Fitting a Minibinder to the Pelle Death Domain

A hydrophobic patch bordered by polar groups poses two problems at once: a binder must cover the nonpolar side chains while compensating any charges and backbone groups that it deprives of water. The death domain of Pelle, from Drosophila melanogaster, presents such a site, with leucine, methionine, proline and tyrosine lying among arginine and acidic residues.

Target sequence: GSHMSHLDNTMAIRLLPLPVRAQLCAHLDALDVWQQLATAVKLYPDQVEQISSQKQRGRSASNEFLNIWGGQYNHTVQTLFALFKKLKLHNAMRLIKDYVSEDLHKYI

Starting minibinder, 73 residues: SEENMTPAERRAARRALRKYGRVYVLLVRARRSNDPAAKAEARRKAREVVEELKRFPQYREHAQFLERQIRRA

Folding the sequences together gives this model.
């Protein structure tokens, strides 16, 4: 349908291939930028605490961010790419660029 | 539902998901090319992966998304 045609052509963050997601999370964790990501998308305090708790347990904070924010309906690789652009995370953009839809180029 | 899978089923599911990632990139590259043979081969491989993904309920969305990518002109 017309409402869904644009979203139908974009990859939801939950559909990102695992090797790419793992590489992305390793990169973002090395930069230690999960708090900047959480702030930029205005996560609620309990969501921020959830990420912090997972990090304290030795787990990837970036992966938990993607679980919480990227698991929300309508968040796509395109919206993730735009978030990285806003935060000037250029290497993160490069890691996911192949999974951004052809239509994203008119929003960059 | 993943907790109810045998180890062999879990391995098959992971293989299907890896193939999904690879074939998506092939489709995008073929779509951007002017090579009809590359487009046809990418679509053929993607259809095989769609059927493999359909065996696993947790990958229903992946299969549906890949089907849409195959149909794009």
């Amino acid at each position: 349908g017309s409402h869904m045609s644009h979203l139908d052509n974009t990859m939801a963050i939950r559909l990102l291939p695992l090797p790419v997601r793992a590489q992305l999370c390793a990169h973002l964790d090395a930069l230690d930028v999960w708090q900047q990501l959480a702030t930029a998308v205005k996560l609620y305090p309990d969501q921020v605490e959830q990420i912090s708790s997972q990090k304290q347990r030795g787990r990837s904070a970036s992966n938990e961010f993607l679980n919480i924010w990227g698991g929300q309906y309508n968040h796509t690789v395109q919206t993730l790419f735009a978030l990285f652009k806003k935060l000037k995370l250029h290497n993160a953009m490069r890691l996911i660029k192949d999974y951004v839809s052809e239509d994203l180029h008119k929003y960059i | 539902s993943e907790e109810n899978m045998t180890p062999a089923e879990r391995r098959a599911a992971r293989r299907a998901l890896r193939k999904y990632g690879r074939v998506y990139v092939l489709l995008v590259r073929a779509r951007r090319s002017n090579d009809p043979a590359a487009k046809a081969e990418a679509r053929r491989k993607a259809r095989e992966v769609v059927e493999e993904l359909k065996r696993f309920p947790q990958y229903r969305e992946h299969a549906q998304f890949l089907e849409r990518q195959i149909r794009r002109a």

All structures and binding effects described here are predictions rather than measurements. At the start, binder helix 1 sets Leu17 against target Leu18, Tyr24 against target Met11 and Tyr99, and Val25 against Tyr99, while its Tyr20 hydrogen-bonds to the target's Leu15 backbone. From helix 3, Glu61 pairs with target Arg14, His62 and Phe65 cover target Leu15, and Arg68 and Arg72 reach target Asp8 and Asn9. Each trial mutates the baseline, the best binder so far.

Trial 1 combines R29Y and R32Q in helix 1, and predicted binding is much weaker. Binder Arg29 has no stable partner and Arg32 only grazes target Glu102, yet the variant cannot be placed reliably. These sparse contacts do not explain the loss.

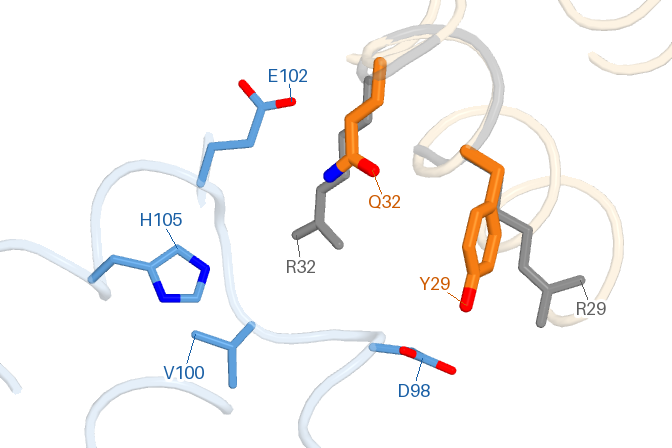
R29Y and R32Q on the baseline pose near target Asp98 and Glu102, with old side chains gray, new ones orange and target residues blue. Throughout, dashed lines are the polar contacts of just the one model drawn; the text counts only contacts that most of the models share.

Trial 2, with E61D and R72Q, is expected to give a weaker binder. The shorter Asp61 keeps the salt bridge to target Arg14, but the binder shifts, bringing its Val28 onto target Val100. Gln72 gives up the arginine's packing on target Asn9 and merely brushes Asp8. Reduced reach at either position may be responsible.

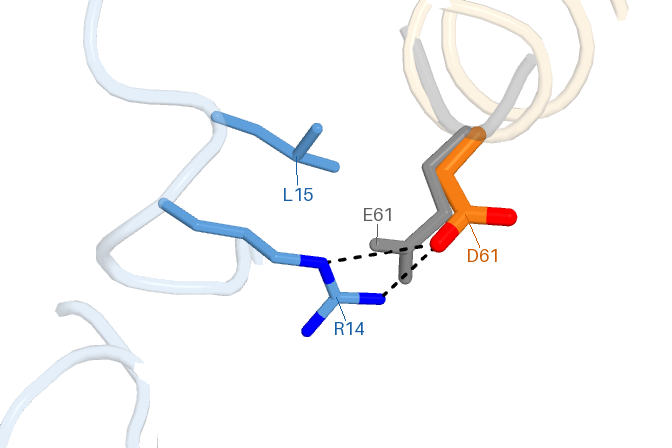
E61D with target Arg14 and Leu15, the old binder overlaid on the new pose.

In trial 3, Y20V and R31E make predicted binding much weaker, and no dependable pose emerges. Binder Arg31 has no regular contact to lose, whereas a valine side chain cannot reproduce Tyr20's hydrogen bond to the target's Leu15 backbone. Position 20 is thus the likelier cause, although the charge reversal may contribute.

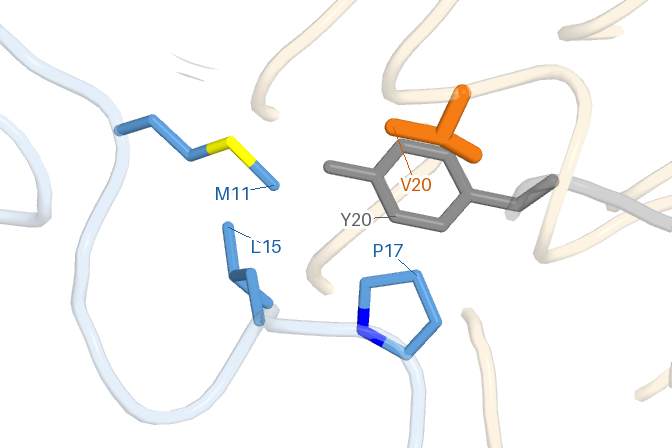
Y20V beside target Met11, Leu15 and Pro17.

Trial 4 introduces R32N and H62Q, giving much weaker predicted binding. The binder loses a ring that rests on target Leu15, along with its slight touch on target Glu102, and its placement becomes uncertain. Flexible, polar glutamine plausibly covers leucine poorly.

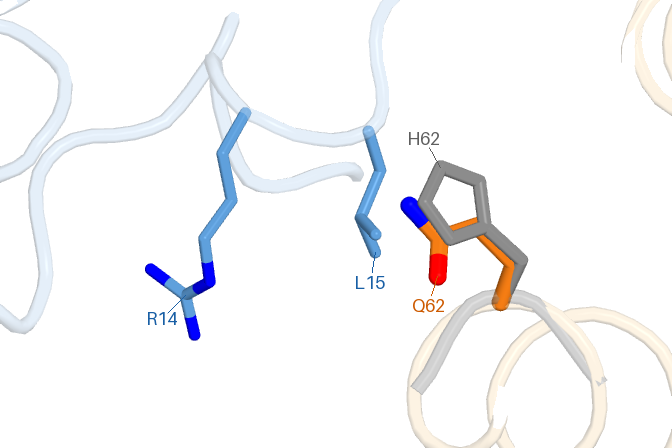
H62Q on the baseline pose, near target Arg14 and Leu15.

With Y24L and R31N in trial 5, predicted binding is about the same, and the baseline stays. The pose shifts: Leu24 meets target Leu7 instead of Met11 and Tyr99, and binder Asn31 skims target Ser2. One hydrophobic contact may be compensating for another.

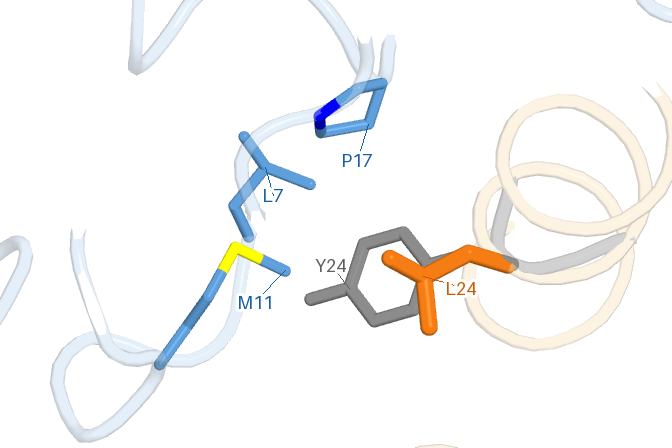
Y24L with target Leu7, Met11 and Pro17, shown in the new pose.

Trial 6 changes the same positions with Y24H and R31G, and the variant is expected to be a much weaker binder. It has no reliable pose. Histidine, more polar than leucine, may be a poor substitute for tyrosine against target Met11 and Tyr99, while glycine may destabilize binder helix 1.

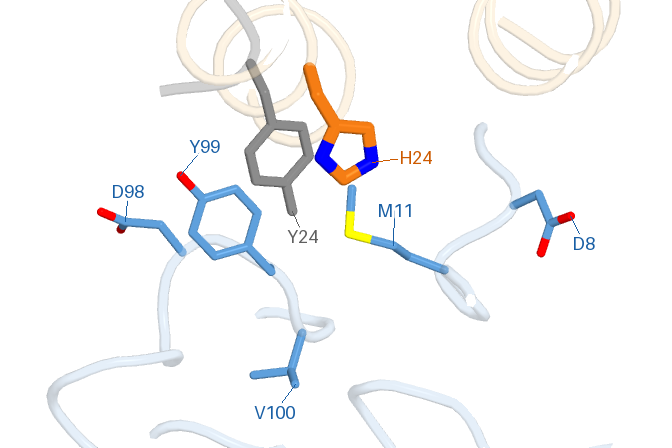
Y24H near target Met11, Asp98 and Tyr99.

Trial 7 pairs G21A with F65L, and predicted binding is much weaker. Binder Gly21 just reaches target Pro17 and Tyr99, so even a methyl group could crowd them. Leucine also removes the broad ring covering target Thr10, Met11 and Leu15. Without a trustworthy pose, both explanations remain tentative.

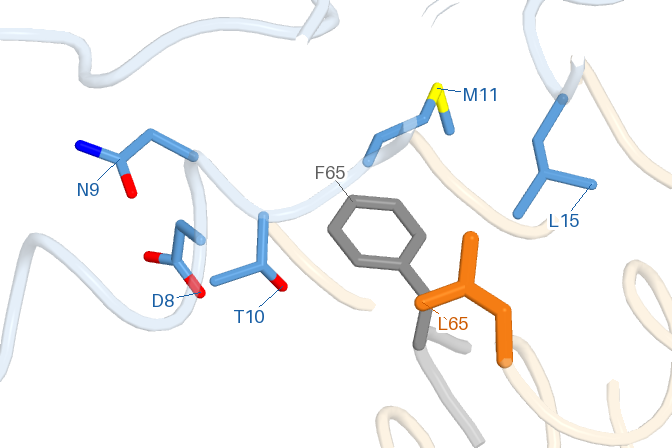
F65L beside target Thr10, Met11 and Leu15.

Trial 8 pairs L17Q with P36E, and predicted binding is much stronger. Gln17 keeps the leucine's packing against target Leu18 and adds a hydrogen bond to that residue's backbone, while binder Val25 gains contact with target Asp98. Position 36, in helix 2, has no lasting target contact before or after. Glutamine therefore seems the likelier contributor, its methylene groups supplying packing and its amide a polar partner. Both mutations enter the baseline.

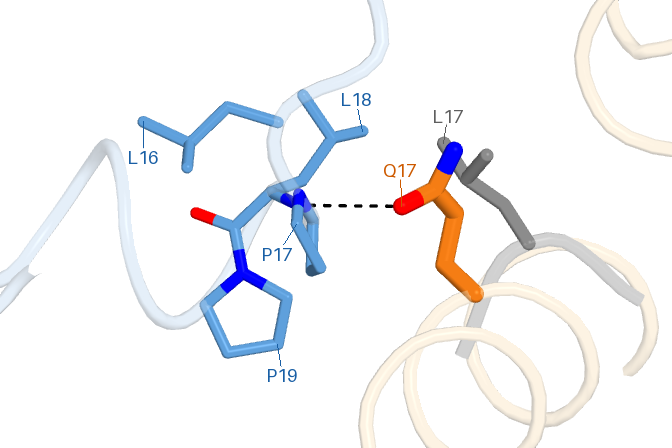
L17Q alongside target Leu16, Pro17, Leu18 and Pro19.

In trial 9, Q69N and R72G yield much weaker predicted binding. Binder Gln69's light contacts with target Asp8 and Asn9 disappear, as does Arg72's packing on Asn9, and the pose moves. Glycine may also fray the end of helix 3.

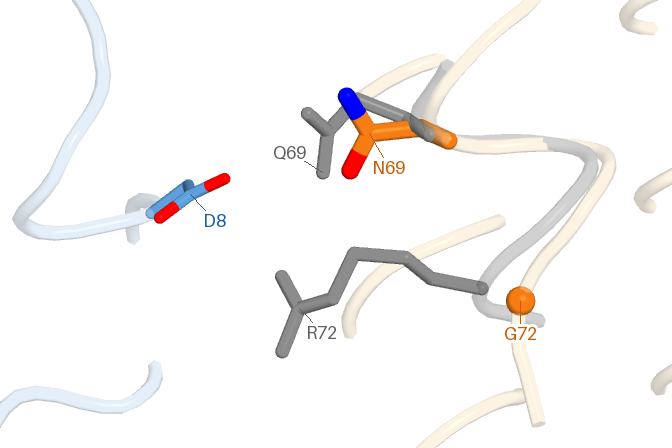
Q69N and R72G near target Asp8, shown in the new pose.

Trial 10 tests Y20W and Q64E, which are expected to make a much weaker binder. Tryptophan retains Tyr20's packing on target Met11 and Pro17, but at target Leu15 it exchanges the backbone hydrogen bond for packing. Binder position 64 stays without a steady partner, suggesting that extra aromatic surface cannot replace a well-aimed hydrogen bond.

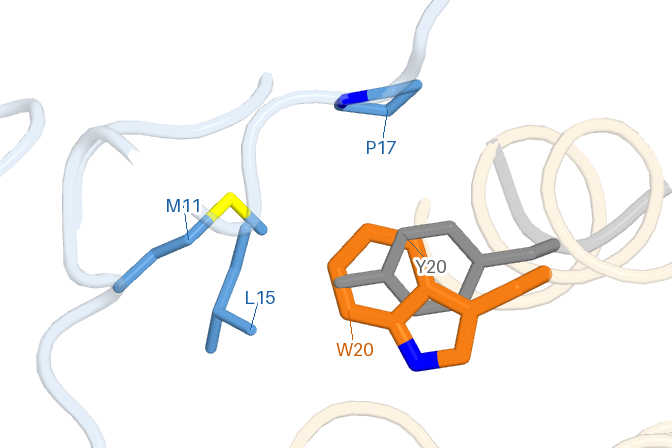
Y20W against target Met11, Leu15 and Pro17.

Trial 11 tests H62F and R68F, which are expected to make a stronger binder. Where histidine covers only target Leu15, Phe62 spans Leu15 and Leu18. Binder Tyr59 also settles onto Leu18, and binder Gln17 onto target Pro19. Phe68, however, loses the arginine's backbone hydrogen bond to target Asp8 and scarcely contacts it. Better burial of the two leucines probably outweighs that loss, though neither mutation is tested alone. Both are carried forward.

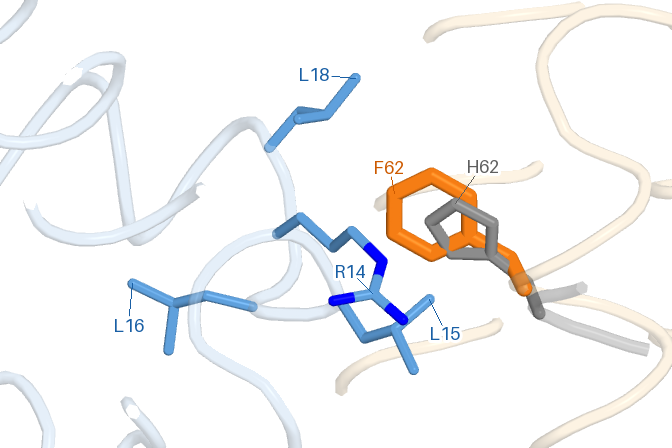
H62F with target Arg14, Leu15, Leu16 and Leu18.

For Y24L and V25M in trial 12, predicted binding is weaker. Met25 preserves valine's contacts with target Asp98 and Tyr99, but Leu24 hardly reaches target Met11 and Tyr99. The binder shifts, losing the packing of its Arg32 on target Glu102 and its Arg72 on target Asn9. Unlike in trial 5, leucine finds no replacement contact, which may explain the different outcome.

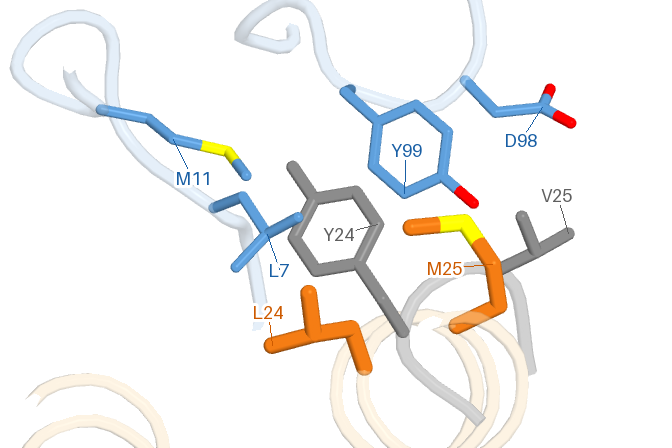
Y24L and V25M near target Leu7, Met11, Asp98 and Tyr99.

Trial 13 makes Y20Q and E61W, and predicted binding is much weaker, with no convincing pose. One mutation removes the tyrosine that bonds to target Leu15 and lies against Pro17. The other removes the carboxylate paired with target Arg14. Either loss could unseat the binder.

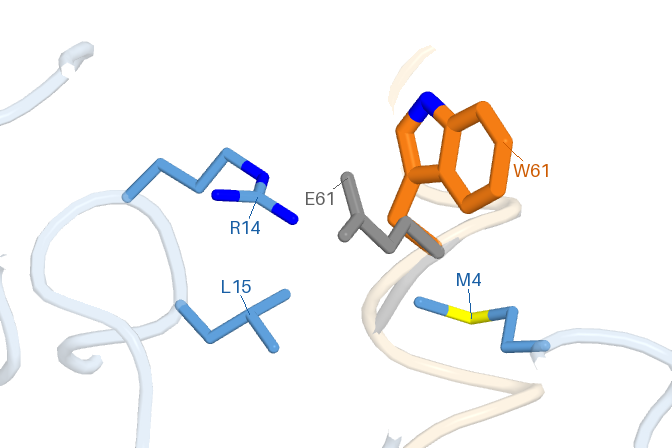
E61W on the baseline pose, near target Met4, Arg14 and Leu15.

The V25Q and E61N variant of trial 14 is expected to be a much weaker binder, and its position is unresolved. Neutral asparagine cannot form the salt bridge to target Arg14, while glutamine puts a longer, polar group where valine fits against target Asp98 and Tyr99. Both changes may matter.

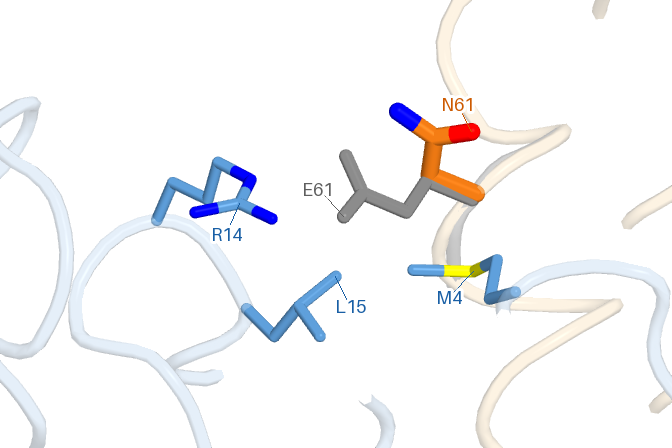
E61N overlaid on the baseline pose beside target Arg14 and Leu15.

Trial 15 brings R18M and Y20D together, with much weaker predicted binding and no secure placement. Binder Arg18 only brushes target Pro19, so suspicion falls on Asp20. A short carboxylate can neither donate a hydrogen bond to the target's Leu15 backbone nor cover Pro17 as a ring does.

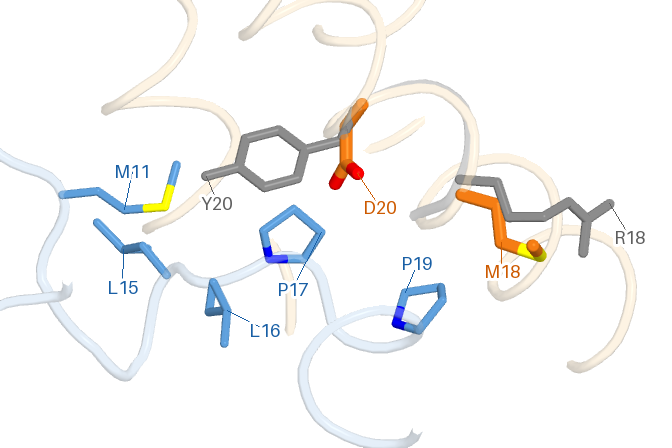
Y20D and R18M on the baseline pose, with target Leu15, Pro17 and Pro19.

In trial 16, R18W and Y59M leave predicted binding much weaker and the pose uncertain. Methionine replaces the binder loop's aromatic contact with target Leu18, and tryptophan adds bulk near target Pro19. Since trial 15 also removes binder Arg18, that residue may matter more than its slight contact suggests.

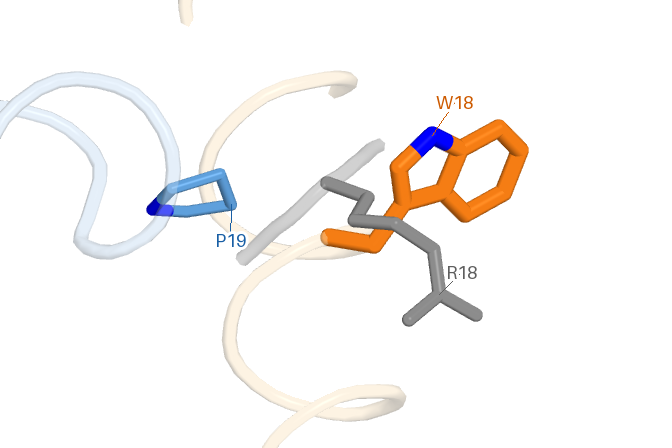
R18W next to target Pro19.

Trial 17 introduces Y24E and F68Y, and predicted binding is much weaker. No reliable complex results. Binder Phe68 has little contact with target Asp8 to lose, so the more plausible cost is a charge at position 24, facing the largely nonpolar target Met11 and Tyr99.

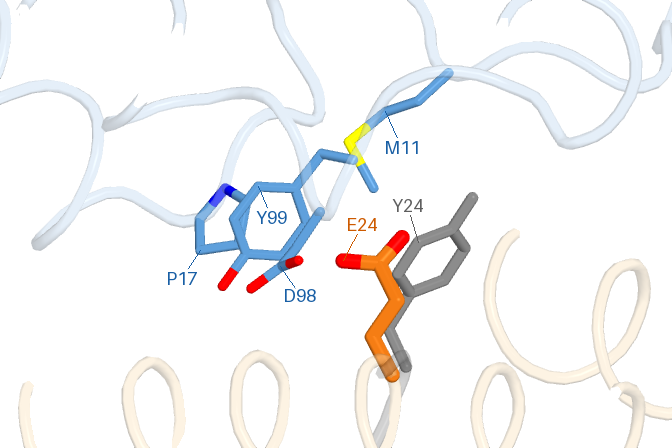
Y24E on the baseline pose, near target Met11, Asp98 and Tyr99.

With E61L and Q69E, trial 18 is expected to produce a much weaker binder, again without a settled pose. Binder Gln69 has no consistent partner in this baseline. Leucine might imitate Glu61's packing on target Arg14 and Leu15, but it cannot pair with the arginine's charge.

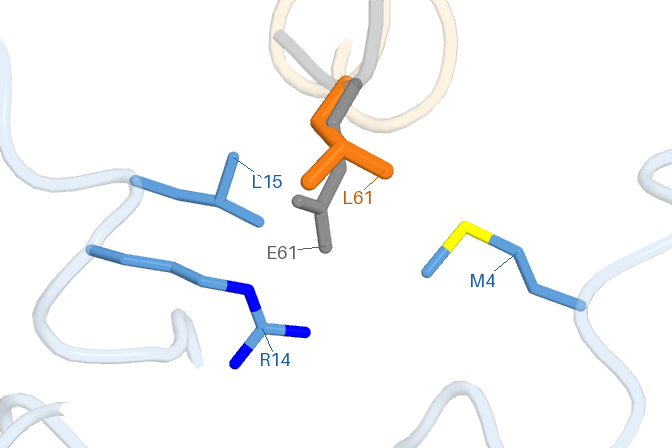
E61L on the baseline pose, beside target Met4, Arg14 and Leu15.

Trial 19 combines Q17H and Y59I, and predicted binding is much weaker. His17 still touches target Leu18 but loses the backbone hydrogen bond and the Pro19 contact, while binder Ile59 leaves Leu18. As the pose shifts, binder Tyr20 moves its packing from target Pro17 to Leu15, and binder Tyr24 and Val25 meet Pro17, the valine abandoning target Asp98 and Tyr99. The contacts around Leu18 appear to help hold helix 1 in register.

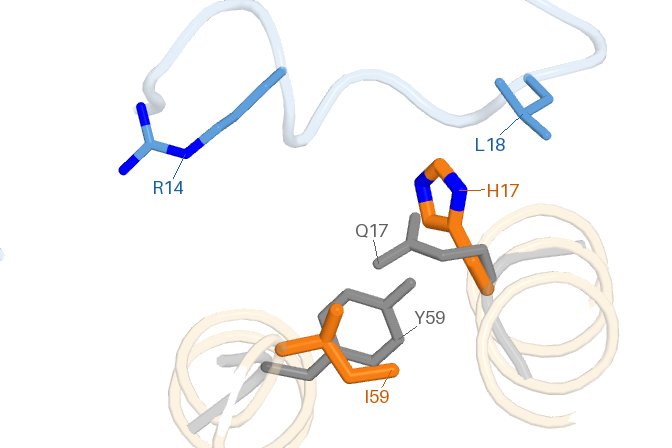
Q17H and Y59I with target Arg14 and Leu18, shown in the new pose.

The best design is that of trial 11, carrying L17Q, P36E, H62F and R68F. Its interface is modelled with confidence, and it is expected to be a much stronger binder than the starting design.

Final sequence: SEENMTPAERRAARRAQRKYGRVYVLLVRARRSNDEAAKAEARRKAREVVEELKRFPQYREFAQFLEFQIRRA

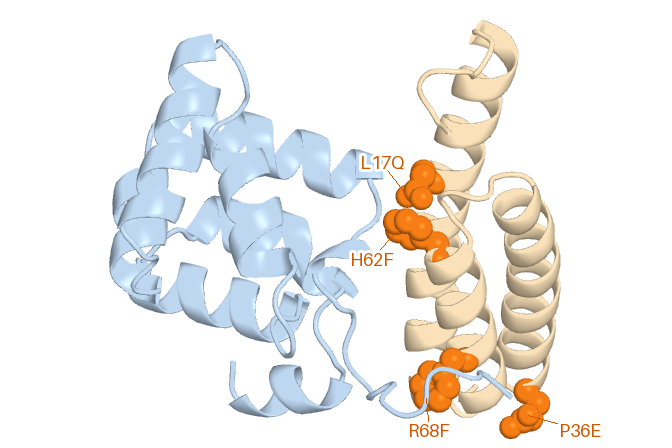
The final complex, with the target pale blue, the binder pale orange and the side chains changed from the start as orange spheres.

The predictions favor a binder that covers this site's hydrophobic residues while satisfying the polar groups beside them, although paired mutations leave each position's share an inference. On helix 1, they favor Gln17 and Tyr20, which combine packing with hydrogen bonds to the target backbone at Leu18 and Leu15. A large, mostly nonpolar side chain at binder position 24 and a compact valine at 25 suit the surface formed by target Met11, Asp98 and Tyr99. Aromatic rings at binder positions 59, 62 and 65 cover target Leu18, Leu15 and Met11, and glutamate at 61 answers target Arg14. At the rim, binder Arg32 forms a salt bridge with target Glu102, and binder Arg72 rests on target Asn9. The predictions argue against trading the Gln17 or Tyr20 hydrogen bond for packing alone, neutralizing position 61, making position 24 strongly polar, or stripping away those rings and rim arginines.